Interviewer: What chemical problem does this site on the GemA/Gp16 family phage protein from Rhodobacterales pose?

Designer: It is a largely helical surface where tryptophan, cysteine, proline and alanines lie among lysines and arginines, so a binder must cover nonpolar patches while accommodating positive charge. All structures and binding effects here are computed predictions, not laboratory measurements.

Interviewer: The target sequence is: DPRPETENGRVNSTTKSPQKRGDYQRPGMASFAQIELIRDLWHEHTHGKAGEEQLNLWLERCWKISSLRFLEATVAPKVITALKAMKARAA

The starting 92-residue minibinder is: NELQEFLESLSEEEEKKLYSGMYIIMEEFEAHMEYLYNKVREAFREAGFGEEDEELLEEALKEVDDYLSEEFNKSQDKFLENFMKKVRKARQ

The predicted pose of the binder on its target:
């Protein structure tokens, strides 16, 4: 799953632009890198068939947050671990 | 941050154990949720509730969600805590 899409892929700058504050990190919240990893892992798990809305439903059901921007830094590693465990189930 | 560093330090064998345990917890959570959803819908049907009572059913299902998500998070936290202790003990 290479990353050429940041320039001319389906979700590059024409779809969603994160140009608000550059790399501003809210205190106590998950980093942008953690959030991107979660999106990548979710995409792999769903084979691209489920989008942000389904991710938010899963986050609400299992983690009681409404979206990734409310994901706290202490919880982000747990979410990432759960998604990696789902990816590893094929073994 | 400390949890993330710990997770990044794991060997391949330790990662396999971590993921296997986490998967079991997630699988049990989903099975338990499906079971309780079915029991609540069955209880509503047996009590004579119908389609006009959908709002009451949704409130009951939300209570199942709230209860199970709390138990899920507790199980994950306990598993991670115990896993970290086991790894530290094995490394001494």
């Amino acid at each position: 799953d290479p990353r050429p899409e940041t320039e001319n892929g389906r979700v590059n700058s024409t779809t969603k632009s994160p140009q608000k504050r550059g790399d501003y990190q809210r205190p106590g919240m998950a980093s942008f890198a953690q959030i991107e990893l979660i999106r990548d892992l979710w995409h792999e798990h769903t084979h691209g068939k489920a989008g942000e809305e389904q991710l938010n439903l899963w986050l609400e059901r299992c983690w009681k947050i409404s979206s990734l921007r409310f994901l706290e830094a202490t919880v982000a590693p747990k979410v990432i671990t759960a998604l990696k465990a789902m990816k590893a189930r094929a073994a | 941050n400390e949890l993330q560093e710990f997770l990044e330090s794991l060997s391949e064998e330790e990662e396999k154990k971590l993921y296997s345990g986490m998967y079991i917890i997630m699988e049990e959570f989903e099975a338990h949720m499906e079971y309780l959803y079915n029991k609540v819908r069955e209880a509503f049907r047996e009590a004579g509730f119908g389609e006009e009572d959908e709002e009451l059913l949704e409130e009951a299902l939300k209570e199942v969600d709230d209860y199970l998500s709390e138990e899920f998070n507790k199980s994950q936290d306990k598993f991670l805590e115990n896993f970290m202790k086991k790894v530290r003990k094995a490394r001494q």

Each trial mutates the best design so far, the parent. What does Y19A do?

Designer: It is expected to reduce affinity. Y19, in the binder's second helix, lies across target T81, K84, A85 and A88. With alanine the complex is no longer reliably placed, probably because a methyl group cannot cover that stretch.

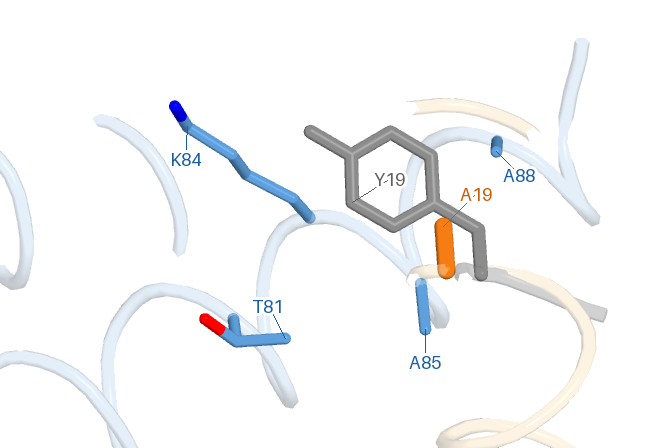
Y19A beside target T81, K84, A85 and A88, with the old side chain gray, the new one orange and target residues blue. These views use one predicted model apiece and draw its polar contacts as dashes; the discussion ignores those that don't recur across predictions.

Interviewer: And Y19E/Y23A/E28K/K39Q?

Designer: Affinity is expected to stay about level, so the parent stands. Binder E19 keeps only target K84, and A23 gives up tyrosine's hydrogen bond to target R89; positions 28 and 39 make no steady contact. New salt bridges, from binder E15 and E30 to target K84 and R89 respectively, may compensate.

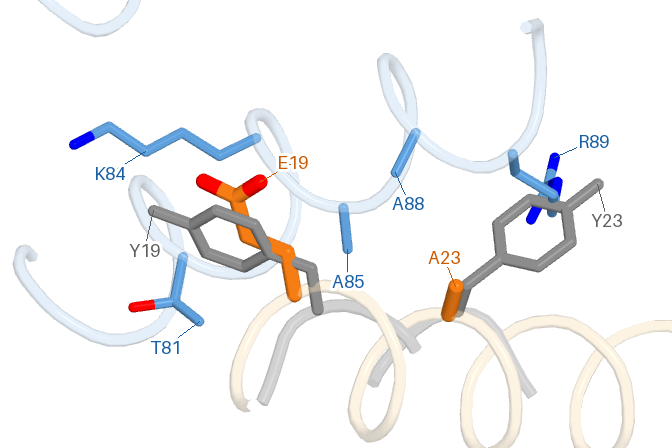
Y19E and Y23A with target T81, K84, A85, A88 and R89.

Interviewer: What about Y23W/D66Q/Q76V/D77W?

Designer: This is expected to be a much weaker binder. In the parent, Y23 hydrogen-bonds to target R89, Q76 touches target W63, and D66 and D77 pair with target K64 and K78. The variant removes both acids and has no dependable placement, but no single mutation can be blamed.

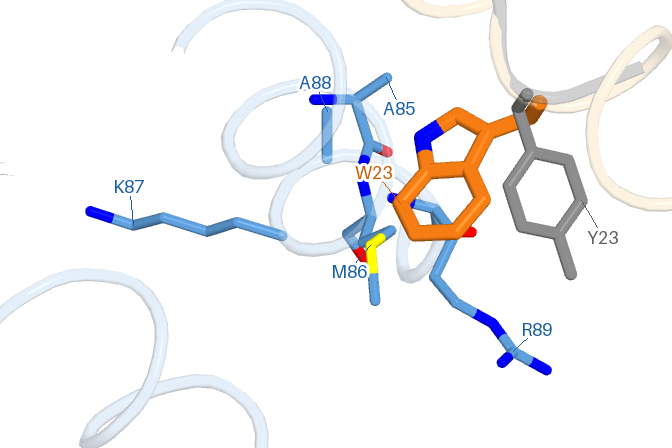
Y23W laid onto the parent's pose, near target A85, M86, A88 and R89.

Interviewer: How does Q4M/L18F/F29W/F72V fare?

Designer: It is expected to reduce affinity sharply, and its binding position is uncertain. Methionine cannot reproduce binder Q4's hydrogen bond to target Q34. The other mutations resize side chains resting against target T81, C62 and W63, so several fits may suffer together.

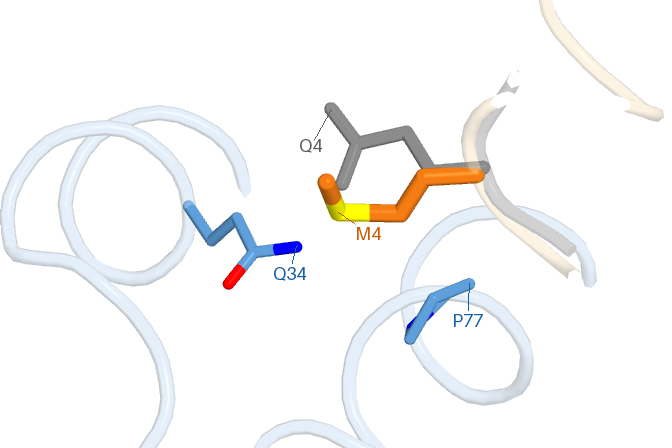
Q4M laid onto the parent's pose, with target Q34 and P77.

Interviewer: What happens with L3V?

Designer: A weaker binder is expected. L3, in the binder's first helix, nestles against target P77 and K78. Valine yields no reliable arrangement; it is shorter and less suited to helices, and either could matter.

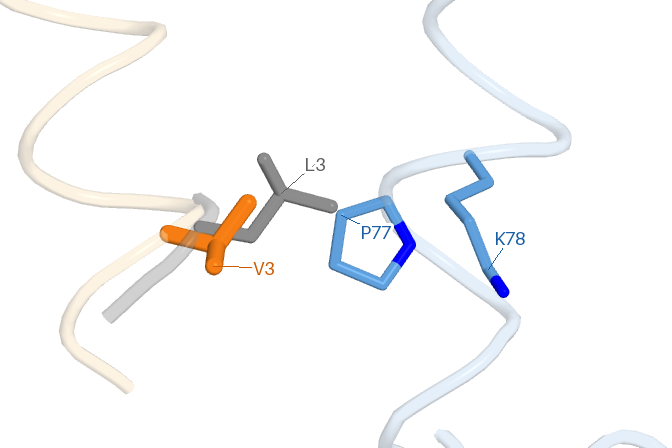
L3V beside target P77 and K78.

Interviewer: And L18F alone?

Designer: That is expected to reduce affinity greatly. Binder L18 rests against target T81, and with phenylalanine the docking becomes uncertain, suggesting a rigid ring fits poorly. This mutation could by itself account for the earlier combination's result, though that does not clear its companions.

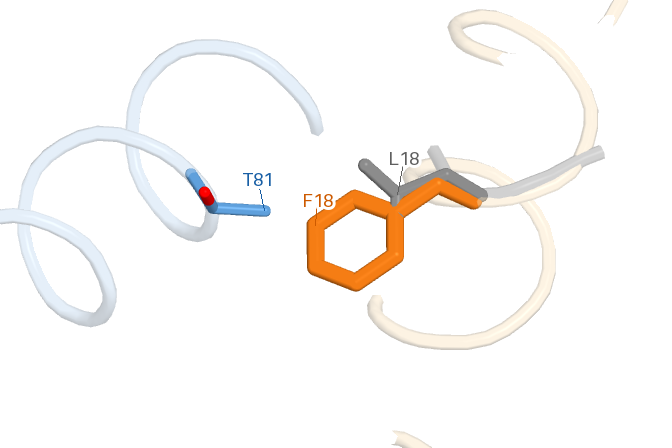
L18F laid onto the parent's pose, next to target T81.

Interviewer: What does L3A give?

Designer: It too is expected to be a weaker binder, again without a settled position. Alanine favors helices, so lost reach toward target P77 and K78 is the simpler explanation for both smaller residues.

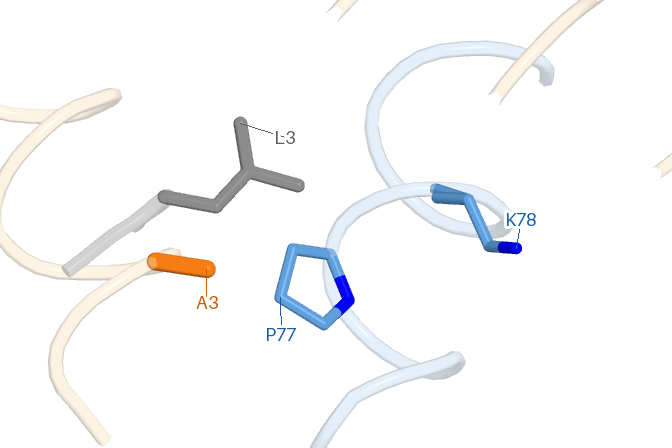
L3A beside target P77 and K78.

Interviewer: What about N73Q?

Designer: It is expected to enhance affinity and becomes the parent. In the binder's third helix, asparagine only grazes target C62 and W63; glutamine also brushes K64, while binder M22 gains contact with target A85. These changes are modest, but a longer amide may reach the target more comfortably.

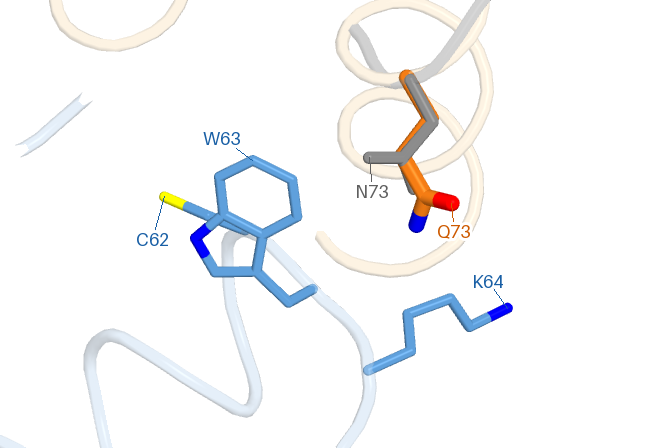
N73Q with target C62, W63 and K64.

Interviewer: And L3F/Q4M/L18V/D77S?

Designer: Expect a far weaker binder, with no trustworthy placement. The mutations reshape the side chains meeting target P77, K78 and T81, and remove the groups that hydrogen-bond to target Q34 and pair with K78's charge. Their separate effects are unresolved.

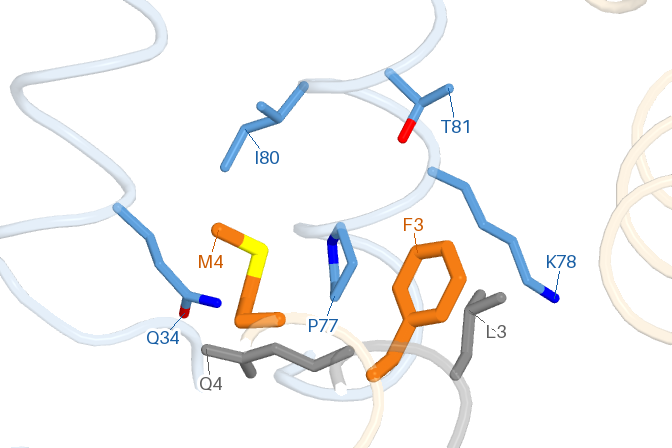
L3F and Q4M near target Q34, P77, K78 and T81.

Interviewer: How does Q76L compare?

Designer: It is expected to be a stronger binder, and is carried forward. Leucine touches target W63 and K78, as glutamine does, although binder M22 loses target A85. A hydrocarbon plausibly suits the tryptophan ring and lysine's nonpolar stem better than an amide.

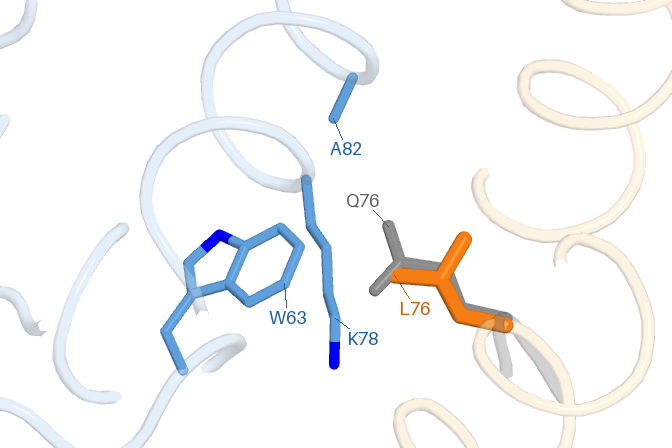
Q76L with target W63, K78 and A82.

Interviewer: What does E71K do?

Designer: It is expected to reduce affinity. Neither side chain at this third-helix position steadily touches the target, yet binder S69 loses a hydrogen bond to the backbone of target C62. The effect seems indirect, perhaps from added positive charge near a basic surface.

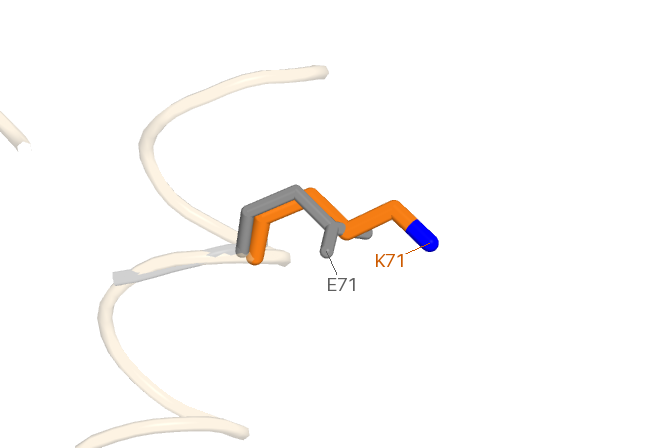
E71K, with no target residue close enough to be drawn.

Interviewer: And Q4E?

Designer: It is expected to leave affinity essentially unchanged, so it is not kept. Glutamate preserves the hydrogen bond to target Q34 and adds contact with P77, apparently too little to matter.

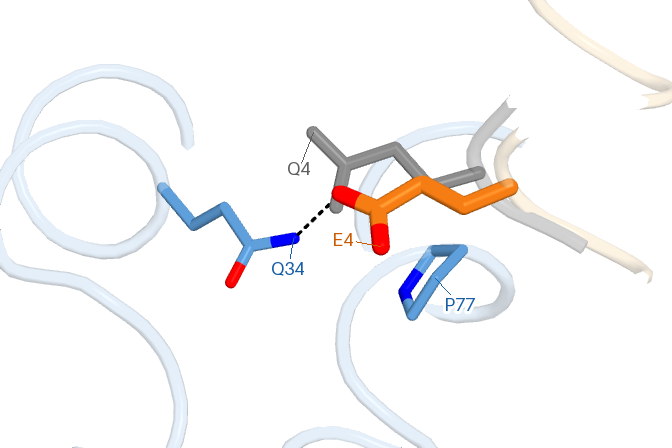
Q4E with target Q34 and P77.

Interviewer: What about D77G?

Designer: A large reduction in affinity is expected. Binder D77 forms a salt bridge with target K78, whereas glycine makes no steady contact. Losing that charge pair is a likely cause, though glycine may also loosen the third helix.

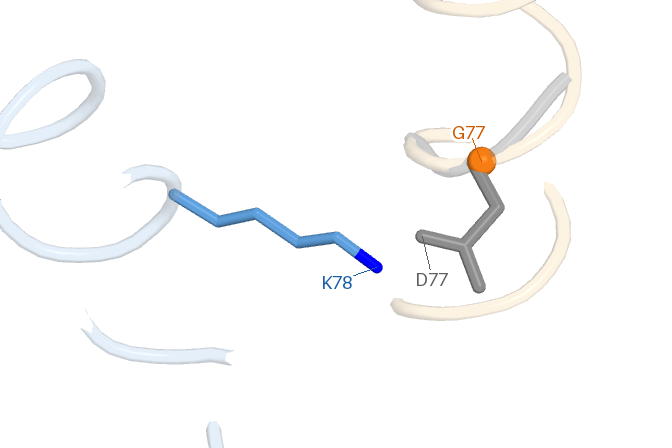
D77G opposite target K78.

Interviewer: And L3R?

Designer: This is expected to be a much weaker binder, with no reliable docking. Arginine would bring positive charge toward target K78, where leucine offers a nonpolar surface to that residue and P77. Together with valine and alanine, it suggests that both size and nonpolar character count.

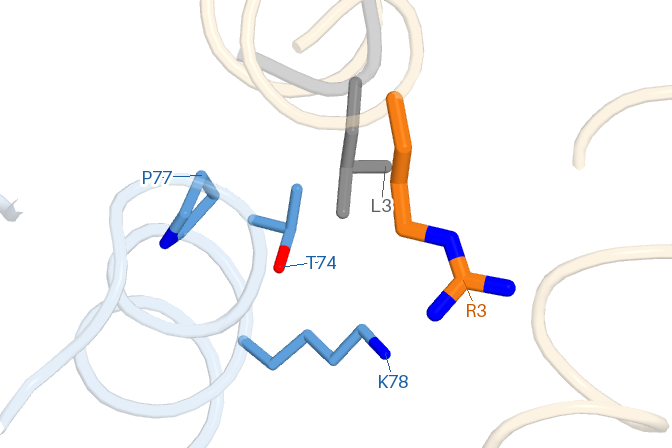
L3R laid onto the parent's pose, near target T74, P77 and K78.

Interviewer: How does Q4E/K16E/M33R/L36A fare?

Designer: It is expected to enhance affinity, and becomes the parent. Binder E4 again meets target Q34 and P77, while positions 16 and 36 have no steady contact before or after. Binder R33 lies against target R61 as methionine does, now with like charges close together. Since Q4E alone is neutral, the other mutations or their combination probably matter, but the contacts do not explain the gain.

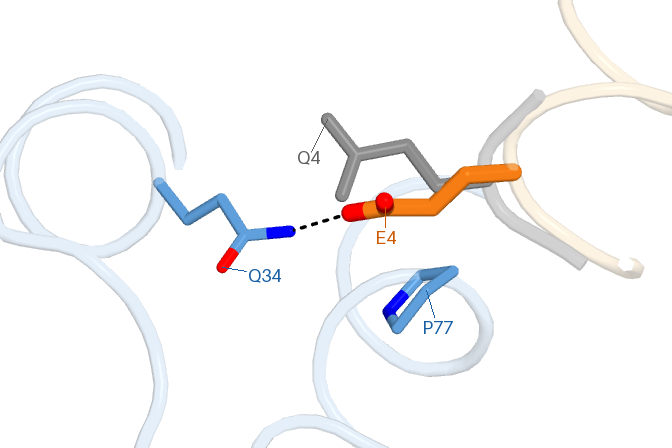
Q4E with target Q34 and P77.

Interviewer: What about M22N/E30W/S69W/L76I?

Designer: It is expected to reduce affinity severely, and the complex cannot be placed dependably. In the parent, M22 covers target T81 and A82, E30 skims C62, S69 sits against C62 and K64, and L76 meets W63 and K78. Added polarity at 22, bulky rings at 30 and 69, or altered branching at 76 could each interfere.

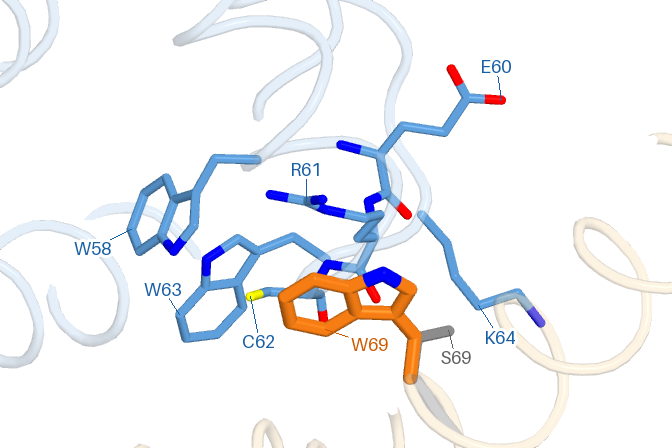
S69W laid onto the parent's pose, near target W58, E60, R61, C62, W63 and K64.

Interviewer: And F49L?

Designer: No appreciable change in affinity is expected, and the parent stays. Position 49 lies in a binder loop, where neither side chain steadily touches the target.

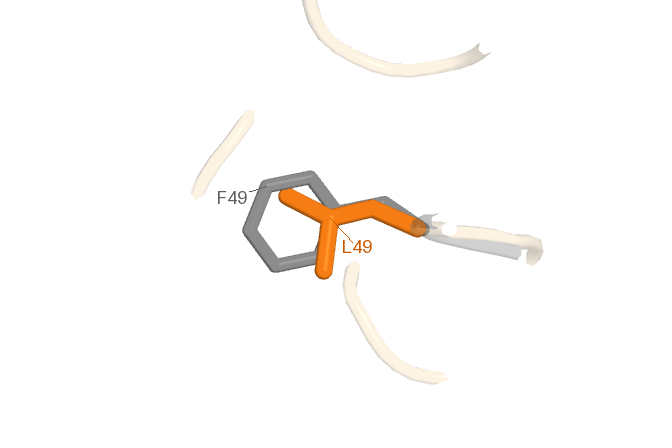
F49L, with no target residue close enough to be drawn.

Interviewer: Which design comes out best overall?

Designer: The one carrying Q4E/K16E/M33R/L36A/N73Q/Q76L. It has a confidently modelled interface and is expected to be a far stronger binder than the start. Its sequence is: NELEEFLESLSEEEEEKLYSGMYIIMEEFEAHREYAYNKVREAFREAGFGEEDEELLEEALKEVDDYLSEEFQKSLDKFLENFMKKVRKARQ

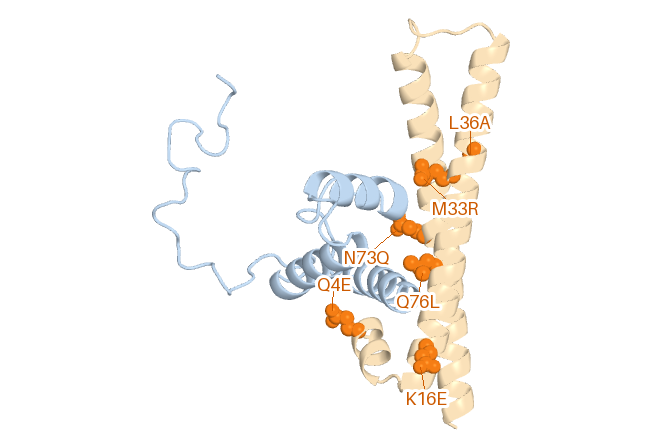
The final complex, target pale blue and binder pale orange, with side chains that differ from the start as orange spheres.

Interviewer: So what does this target want from a binder?

Designer: The predictions favor nonpolar coverage supported by well-placed polar groups. Along one target helix, that means binder L3 against P77 and K78, L18 against T81, and methionines 22 and 26 around A82. Binder tyrosines 19 and 23 extend the coverage toward target R89, though salt bridges may substitute. Target K78 is best served by an acid at binder position 77, and target Q34 accepts glutamine or glutamate at position 4.

Around target C62 and W63, the favored design has phenylalanines at 29 and 72, leucine at 76, and glutamine at 73, which in the final model hydrogen-bonds to the backbone of both target residues. In the binder, the predictions argue against shrinking L3 or making it positive, a ring at 18, alanine alone at 19, lysine at 71 and glycine at 77.